# Reading a nanobody's interface with a bacterial PilZ protein

The starting design is a nanobody (VHH) that sits against the strands and neighbouring loops of a bacterial PilZ domain-containing protein.

Target: MKGNKVEISLNTPILIEVHEGEGPHKTREEAVTRIVGTVLDVSEAGLTVEWSELYNERRQKLAPPRRWVFLPLFKIDHCTALS

Starting nanobody: EVQLVESGGGLVQPGGSLRLSCTTSTSDFSRMAIGWYRQAPGKQRELVASIFIAGDTDYADSMKGRFTISRDNARNTVFLEMNNLTTEDTAVYYCNAELLLPGGKSKDYWGQGTQVTVSS

Modelled complex:
């Protein structure tokens, strides 16, 4: 699984901070529900994925500053290998 | 201790090209996302390009098409090819490494920078 490109759907969204406009500390939270990326690490607690695409429930693409995300296993609904 | 060393800067004429290098000696290089940043006098440091652990790349909009980032994991080196340079590209260029740690955590490292000057 490590090194594989995957599409992951979450049954429980992960909240992330994204930058909003100008000014110090201007952020908002977005709820991630779908991730496309490469698995960087696998543990009993979850997956670390270097995302290429992140989406919220409204299918809007997100781009937070940090390029990888930790996904607890209990939040993962589906994980599909992409070739 | 991780140390990042930038090289390849210098004086170049408008329209010219340069290749910057960022090298480290750490065995952790393959678990690092590497970014090039620049800072011109009186301006904030800005992201130029990134290359990620899995090999994906990302470019600031103003650099698309002119700059190319690449990595050579065997030599622990990231390159930034800069073409069609203008005086607006004059800045100190820094490399940044973000090391992936267990649980999705990270630690950042910065180089000391290399000067790029575009002048006729």
């Amino acid at each position: 699984m490590k090194g594989n490109k995957v599409e992951i759907s979450l049954n429980t969204p992960i909240l992330i901070e994204v930058h909003e406009g100008e000014g110090p500390h201007k952020t908002r939270e977005e709820a991630v529900t779908r991730i496309v990326g490469t698995v960087l690490d696998v543990s009993e607690a979850g997956l670390t994925v270097e995302w290429s695409e992140l989406y919220n429930e409204r299918r809007q693409k997100l781009a937070p500053p940090r390029r990888w995300v930790f996904l607890p296993l209990f939040k993962i609904d589906h994980c599909t290998a992409l070739s | 201790e991780v140390q990042l060393v930038e090289s390849g800067g210098g004086l170049v004429q408008p329209g010219g090209s340069l290749r910057l290098s960022c090298t480290t000696s750490t065995s952790d290089f393959s678990r690092m996302a590497i970014g090039w940043y620049r800072q011109a006098p009186g301006k904030q440091r800005e992201l130029v390009a990134s290359i990620f652990i899995a090999g994906d790349t990302d470019y600031a909009d103003s650099m698309k098409g002119r700059f190319t980032i690449s990595r050579d994991n065997a030599r622990n080196t990231v390159f930034l090819e800069m073409n069609n340079l203008t005086t607006e590209d004059t800045a100190v260029y820094y490399c940044n490494a973000e090391l992936l740690l267990p649980g999705g955590k990270s630690k950042d490292y910065w180089g000391q920078g290399t000067q790029v000057t575009v002048s006729s």

Numbering is sequential along each chain, not an antibody scheme. All structures and outcomes here are computed predictions, not measurements.

In the nanobody's CDR2 loop, Phe52 rests on the target's Glu50 and Arg67, Ile53 on Leu40 and Trp68, and Ala54 on Thr38. The backbones of Ile53 and Ala54 hydrogen-bond to Glu50. In CDR3, Glu98, Leu100, Gly104 and Ser106 gather around the target's Trp68. Substitutions are always in the nanobody, made on the best design so far and judged against it.

## Glu56 and Tyr106

What do glutamate in place of Asp56 (CDR2) and tyrosine in place of Ser106 (CDR3) do?

Result: A large predicted loss, with no reliable pose. Asp56 only grazes the target's Ser52 and Arg67, while Ser106 lies against Trp68, where a bulky ring may not fit. The starting design stays.

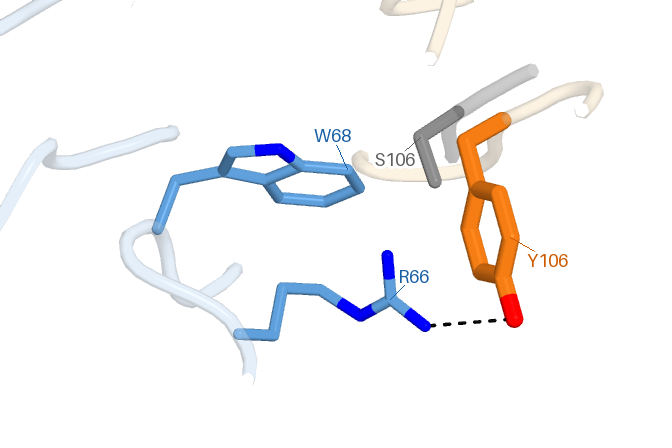
Tyrosine in place of Ser106 near the target's Arg66 and Trp68, with the old side chain gray, the new one orange and target residues blue. Dashes in these pictures mark polar contacts in a single prediction; the text counts only contacts that most of the models share.

## Leu53, Glu58 and Trp105

How does the nanobody fare with leucine in place of Ile53, glutamate in place of Asp58 and tryptophan in place of Lys105?

Result: Computed binding goes down sharply, and the pose becomes uncertain. Asp58 (CDR2) and Lys105 (CDR3) hardly reach the target. Ile53 nestles against its Leu40 and Trp68, so leucine's different branching is a plausible, unproven cause. None is kept.

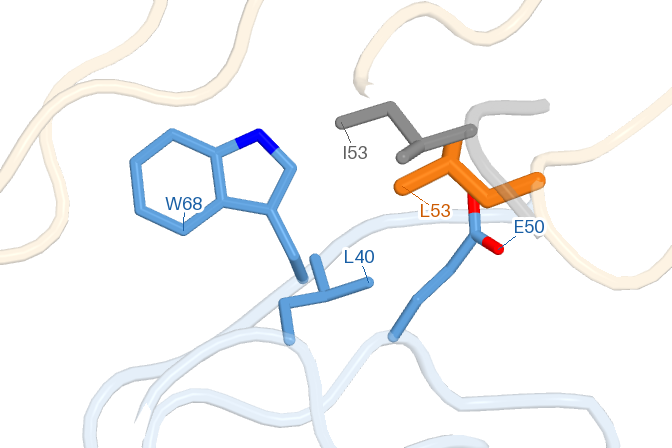
Leucine in place of Ile53, with the target's Leu40, Glu50 and Trp68.

## Val52 and Asn104

What follows from valine in place of Phe52 and asparagine in place of Gly104?

Result: The pair is predicted to be very harmful and is dropped. No dependable pose emerges. Valine offers less surface to the target's Glu50 and Arg67, and asparagine may disturb glycine's backbone hydrogen bond to Trp68.

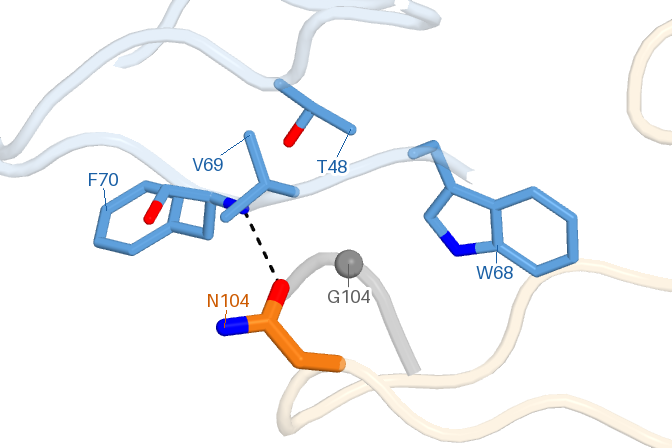
Asparagine in place of Gly104, with the target's Thr48, Trp68 and Phe70.

## Trp52, Asp98 and Glu107

What happens with tryptophan in place of Phe52, aspartate in place of Glu98 and glutamate in place of Lys107?

Result: A predicted gain, making this the best design so far. The larger ring keeps the target's Glu50 and Arg67 and adds Arg66 and Trp68; broad aromatic faces generally suit arginine. Asp98 stays on Trp68 and gains a salt bridge to Arg66. Position 107 (CDR3) has no lasting contact either way. The new contacts probably help, though their shares cannot be separated.

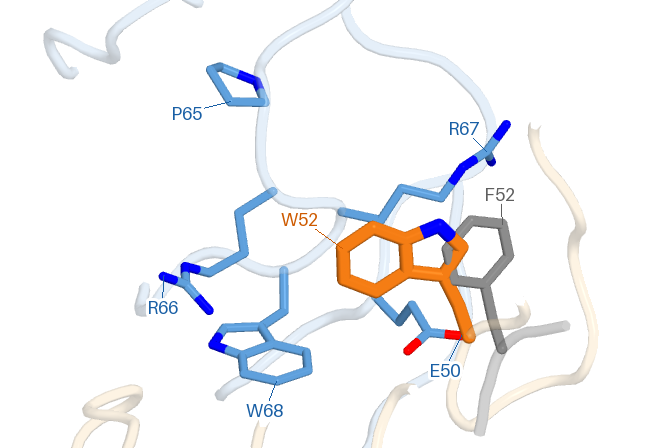
Tryptophan in place of Phe52, with the target's Glu50, Arg66, Arg67 and Trp68.

## Phe52, Glu98 and Gly102

What about phenylalanine in place of Trp52, glutamate in place of Asp98 and glycine in place of Pro102?

Result: This design is predicted to bind far more weakly and is set aside. It undoes the substitutions that reached the target's Arg66. Yet Phe52 and Glu98 held a pose at the start, and now no convincing one appears. Pro102 makes no steady contact, but glycine there may loosen CDR3.

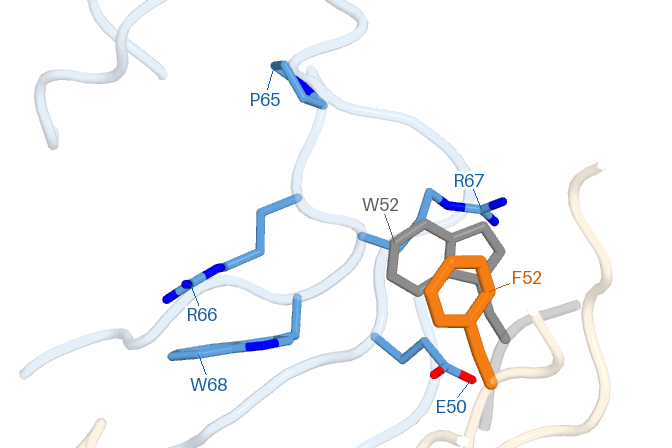
Phenylalanine in place of Trp52, with the target's Glu50, Arg66, Arg67 and Trp68.

## Ser53 and Asn104

What is the effect of serine in place of Ile53 and asparagine in place of Gly104?

Result: Computed binding falls steeply, leaving no trustworthy pose. Small, polar serine is unlikely to cover the target's Leu40 and Trp68 as isoleucine does, and Asn104 again alters a position whose backbone bonds to Trp68. Neither is kept.

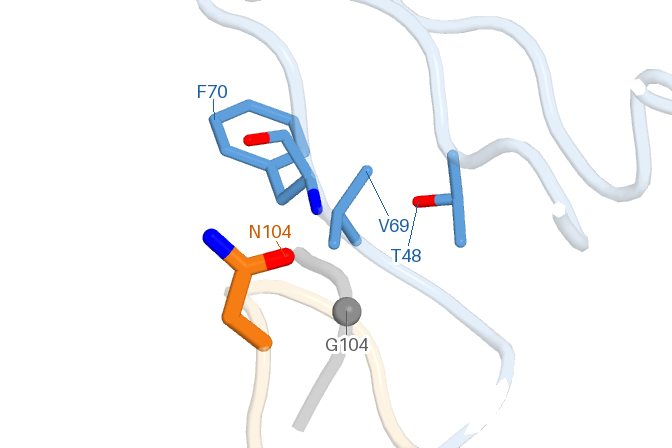
Asparagine in place of Gly104, overlaid on the earlier pose, with the target's Thr48, Val69 and Phe70.

## Tyr53, Asn54 and Asp106

How do tyrosine in place of Ile53, asparagine in place of Ala54 and aspartate in place of Ser106 perform?

Result: The predicted loss is large, so all are discarded. The nanobody cannot be placed reliably. Bigger side chains at 53 and 54 may strain their backbone bonds to the target's Glu50. Ser106, which by now hydrogen-bonds to Arg66, is also replaced.

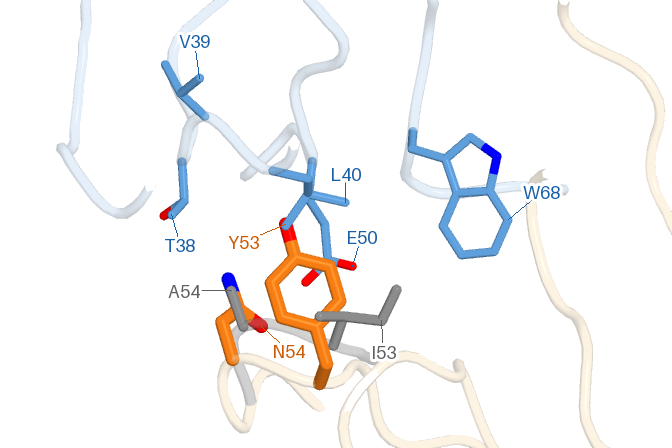
Tyr53 and Asn54 overlaid on the earlier pose, with the target's Thr38, Leu40, Glu50 and Trp68.

## Tyr52, Leu53 and Asn98

What comes of tyrosine in place of Trp52, leucine in place of Ile53 and asparagine in place of Asp98?

Result: Though chemically modest, the set is predicted to be very harmful and is not kept. The pose is unresolved. Asparagine lacks the charge for a salt bridge to the target's Arg66, while the other two reshape side chains touching Trp68. Any could be responsible.

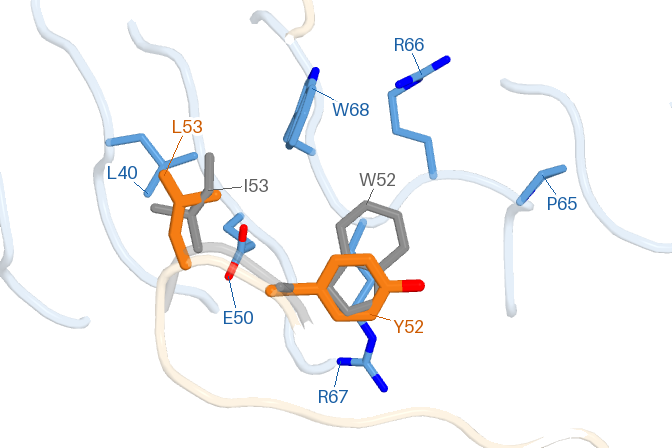
Tyr52 and Leu53 overlaid on the earlier pose, with the target's Leu40, Glu50, Arg66, Arg67 and Trp68.

## Arg54, Val100 and Gln106

What changes with arginine in place of Ala54, valine in place of Leu100 and glutamine in place of Ser106?

Result: Much weaker binding is predicted, without a settled pose. Valine may be too short to span the target's Leu40, Thr48 and Trp68 as leucine does. The longer side chains may crowd Thr38 and Trp68. The best design so far stands.

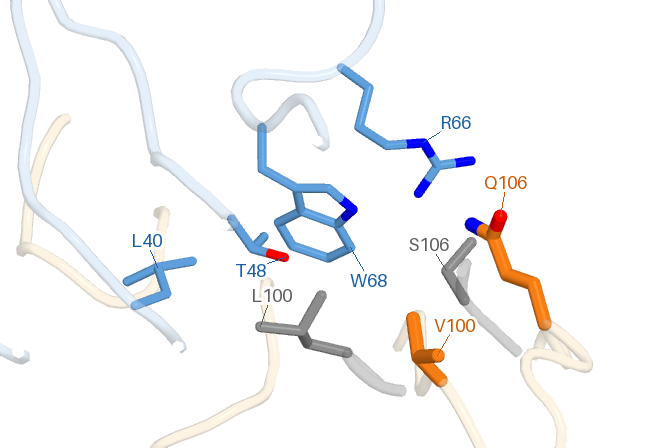
Val100 and Gln106 overlaid on the earlier pose, with the target's Leu40, Thr48, Arg66 and Trp68.

## Arg28, Arg103 and Lys108

What do arginine in place of Asp28, arginine in place of Gly103 and lysine in place of Asp108 do?

Result: Computed binding goes up, and all three carry forward. In CDR3, Gly103 only brushes the target's Thr48 and Phe70, whereas arginine lies against the Phe70 ring. In CDR1, position 28 still has no steady contact, but Arg31 gains a salt bridge to the target's Asp41. These contacts may outweigh the like charge that Lys108 (CDR3) brings near the target's Arg67.

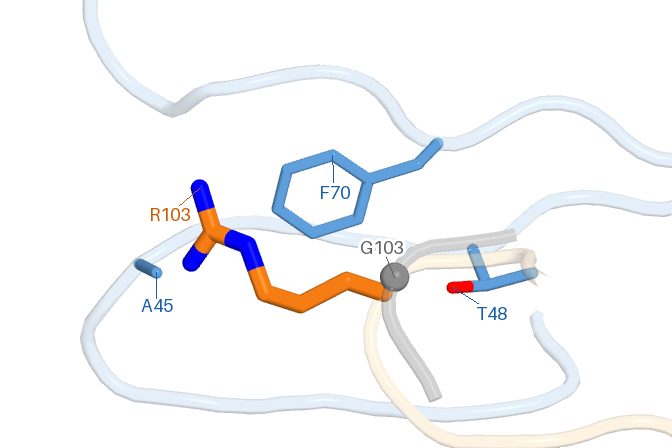
Arginine in place of Gly103, with the target's Ala45, Thr48 and Phe70.

## Lys58 and Ile105

How does the design respond to lysine in place of Asp58 and isoleucine in place of Lys105?

Result: It suffers a large predicted loss, and both are rejected. No credible pose remains. Asp58 now forms a salt bridge with the target's Arg66, so reversing its charge probably turns attraction into repulsion. Lys105 only skims Trp68.

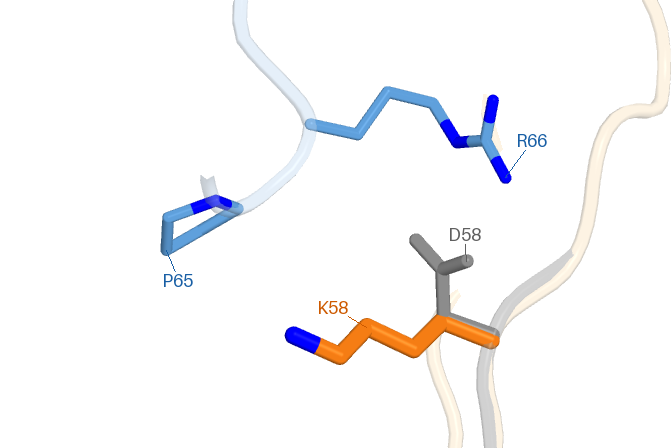
Lysine in place of Asp58, overlaid on the earlier pose, with the target's Pro65 and Arg66.

## His100, Asp104 and Ala106

What follows from histidine in place of Leu100, aspartate in place of Gly104 and alanine in place of Ser106?

Result: These are predicted to be very harmful together, and none is retained. The pose is in doubt. Polar histidine may suit the target's Leu40 and Trp68 poorly, and aspartate may distort the glycine backbone bonded to Trp68. Ser106 touches the target only lightly here.

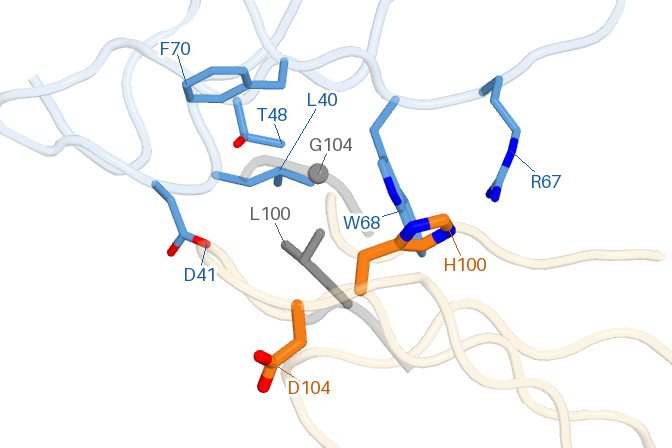
His100 and Asp104 overlaid on the earlier pose, with the target's Leu40, Thr48, Trp68 and Phe70.

## Lys31, Pro33 and Ile57

What happens with lysine in place of Arg31, proline in place of Ala33 and isoleucine in place of Thr57?

Result: Computed binding drops a long way, so the set is dropped. A pose survives, but Lys31 loses arginine's salt bridge to the target's Asp41, along with its unfavourable closeness to Lys2. Pro33 (CDR1) rests on Trp68 as alanine does, and Ile57 (CDR2) gives up a faint touch on Arg66. The lost bridge may matter, as may proline's rigid backbone.

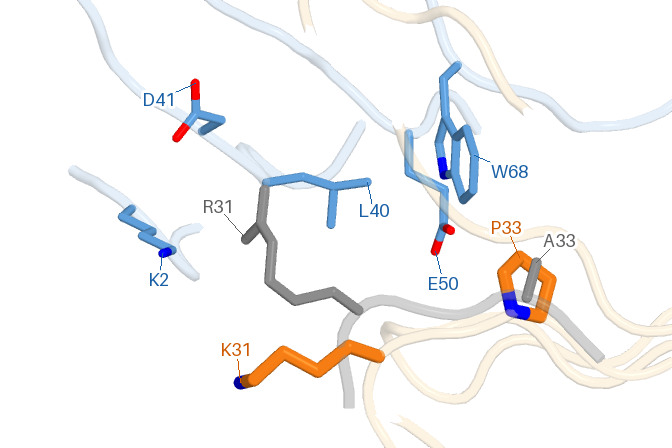
Lys31 and Pro33, with the target's Lys2, Asp41 and Trp68.

## Arg30 and Asn56

What about arginine in place of Ser30 and asparagine in place of Asp56?

Result: This design is predicted to bind more tightly and becomes the best design so far. Position 56 trades packing and a salt bridge with the target's Arg66 for packing and a hydrogen bond with Arg67, which Asp58 now also lies against. Position 30 (CDR1) has no steady contact before or after. The shift toward Arg67 may explain the gain.

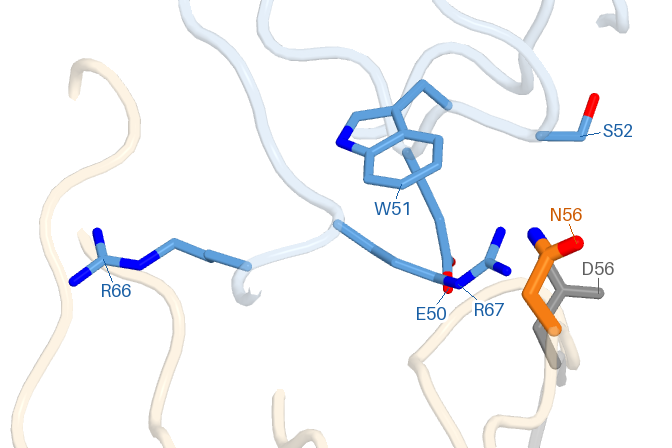
Asparagine in place of Asp56, with the target's Glu50, Ser52, Arg66 and Arg67.

## Leu31, Pro54 and Ile100

How do leucine in place of Arg31, proline in place of Ala54 and isoleucine in place of Leu100 fare?

Result: A large predicted loss, with no clear pose, rules them out. Leucine cannot form a salt bridge to the target's Asp41. Proline lacks a backbone NH, which may cost the bond to Glu50, and isoleucine may fit differently among Leu40, Thr48 and Trp68.

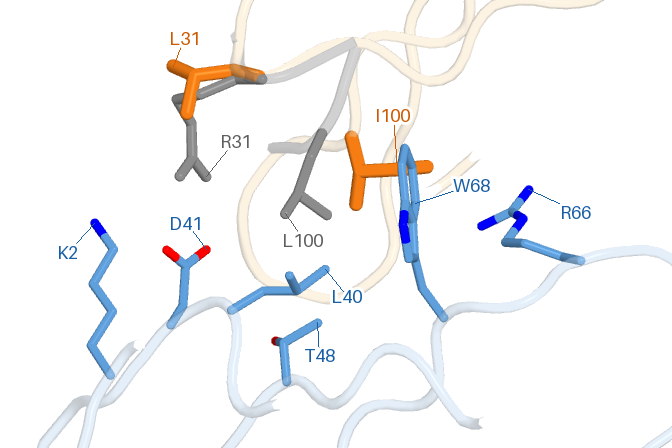
Ile100 and Leu31 overlaid on the earlier pose, with the target's Lys2, Leu40, Asp41, Thr48 and Trp68.

## Asn98, Tyr100 and Gly106

What comes of asparagine in place of Asp98, tyrosine in place of Leu100 and glycine in place of Ser106?

Result: Binding is predicted to be much weaker, and none is adopted. The placement is unreliable. Tyrosine may overfill leucine's space on the target, and glycine removes the hydroxyl available to bond with Arg66. Asp98 by now only lies against Trp68, so the role of its charge is unclear.

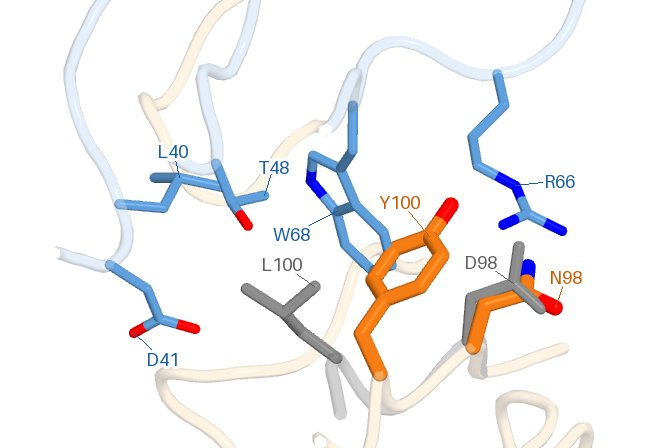
Tyr100 and Asn98 overlaid on the earlier pose, with the target's Leu40, Thr48, Arg66 and Trp68.

## What this target wants

The best design overall carries Arg28, Arg30, Trp52, Asn56, Asp98, Arg103, Glu107 and Lys108. It is predicted to bind far more tightly than the start, with a confidently modelled interface.

Final nanobody: EVQLVESGGGLVQPGGSLRLSCTTSTSRFRRMAIGWYRQAPGKQRELVASIWIAGNTDYADSMKGRFTISRDNARNTVFLEMNNLTTEDTAVYYCNADLLLPRGKSEKYWGQGTQVTVSS

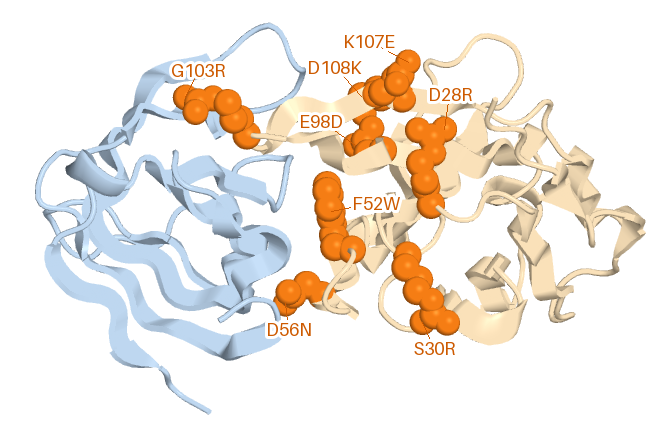
The final complex, with the target pale blue, the nanobody pale orange and the side chains that differ from the start as orange spheres.

Substitutions always came in groups, so each position's role is an inference. The predictions favor a close-fitting core on the target's Trp68: a broad aromatic ring at nanobody position 52, hydrophobic Ile53 and Leu100, which also cover Leu40, and compact Ala33 and Asp98. Small Ala54 sits on the target's Thr38 and, with Ile53, supplies backbone bonds to Glu50.

Around that core, they favor polar and charged partners: Arg31 for the target's Asp41, Asn56 and Asp58 for Arg67, Ser106 for Arg66, and Arg103 lying on Phe70.

They disfavor a positive charge at nanobody position 58 and the loss of Arg31. Every design that replaces Ile53, Ala54, Leu100, Gly104 or Ser106 shows a large predicted loss, even where the replacement is chemically similar, so the predictions favor leaving those alone.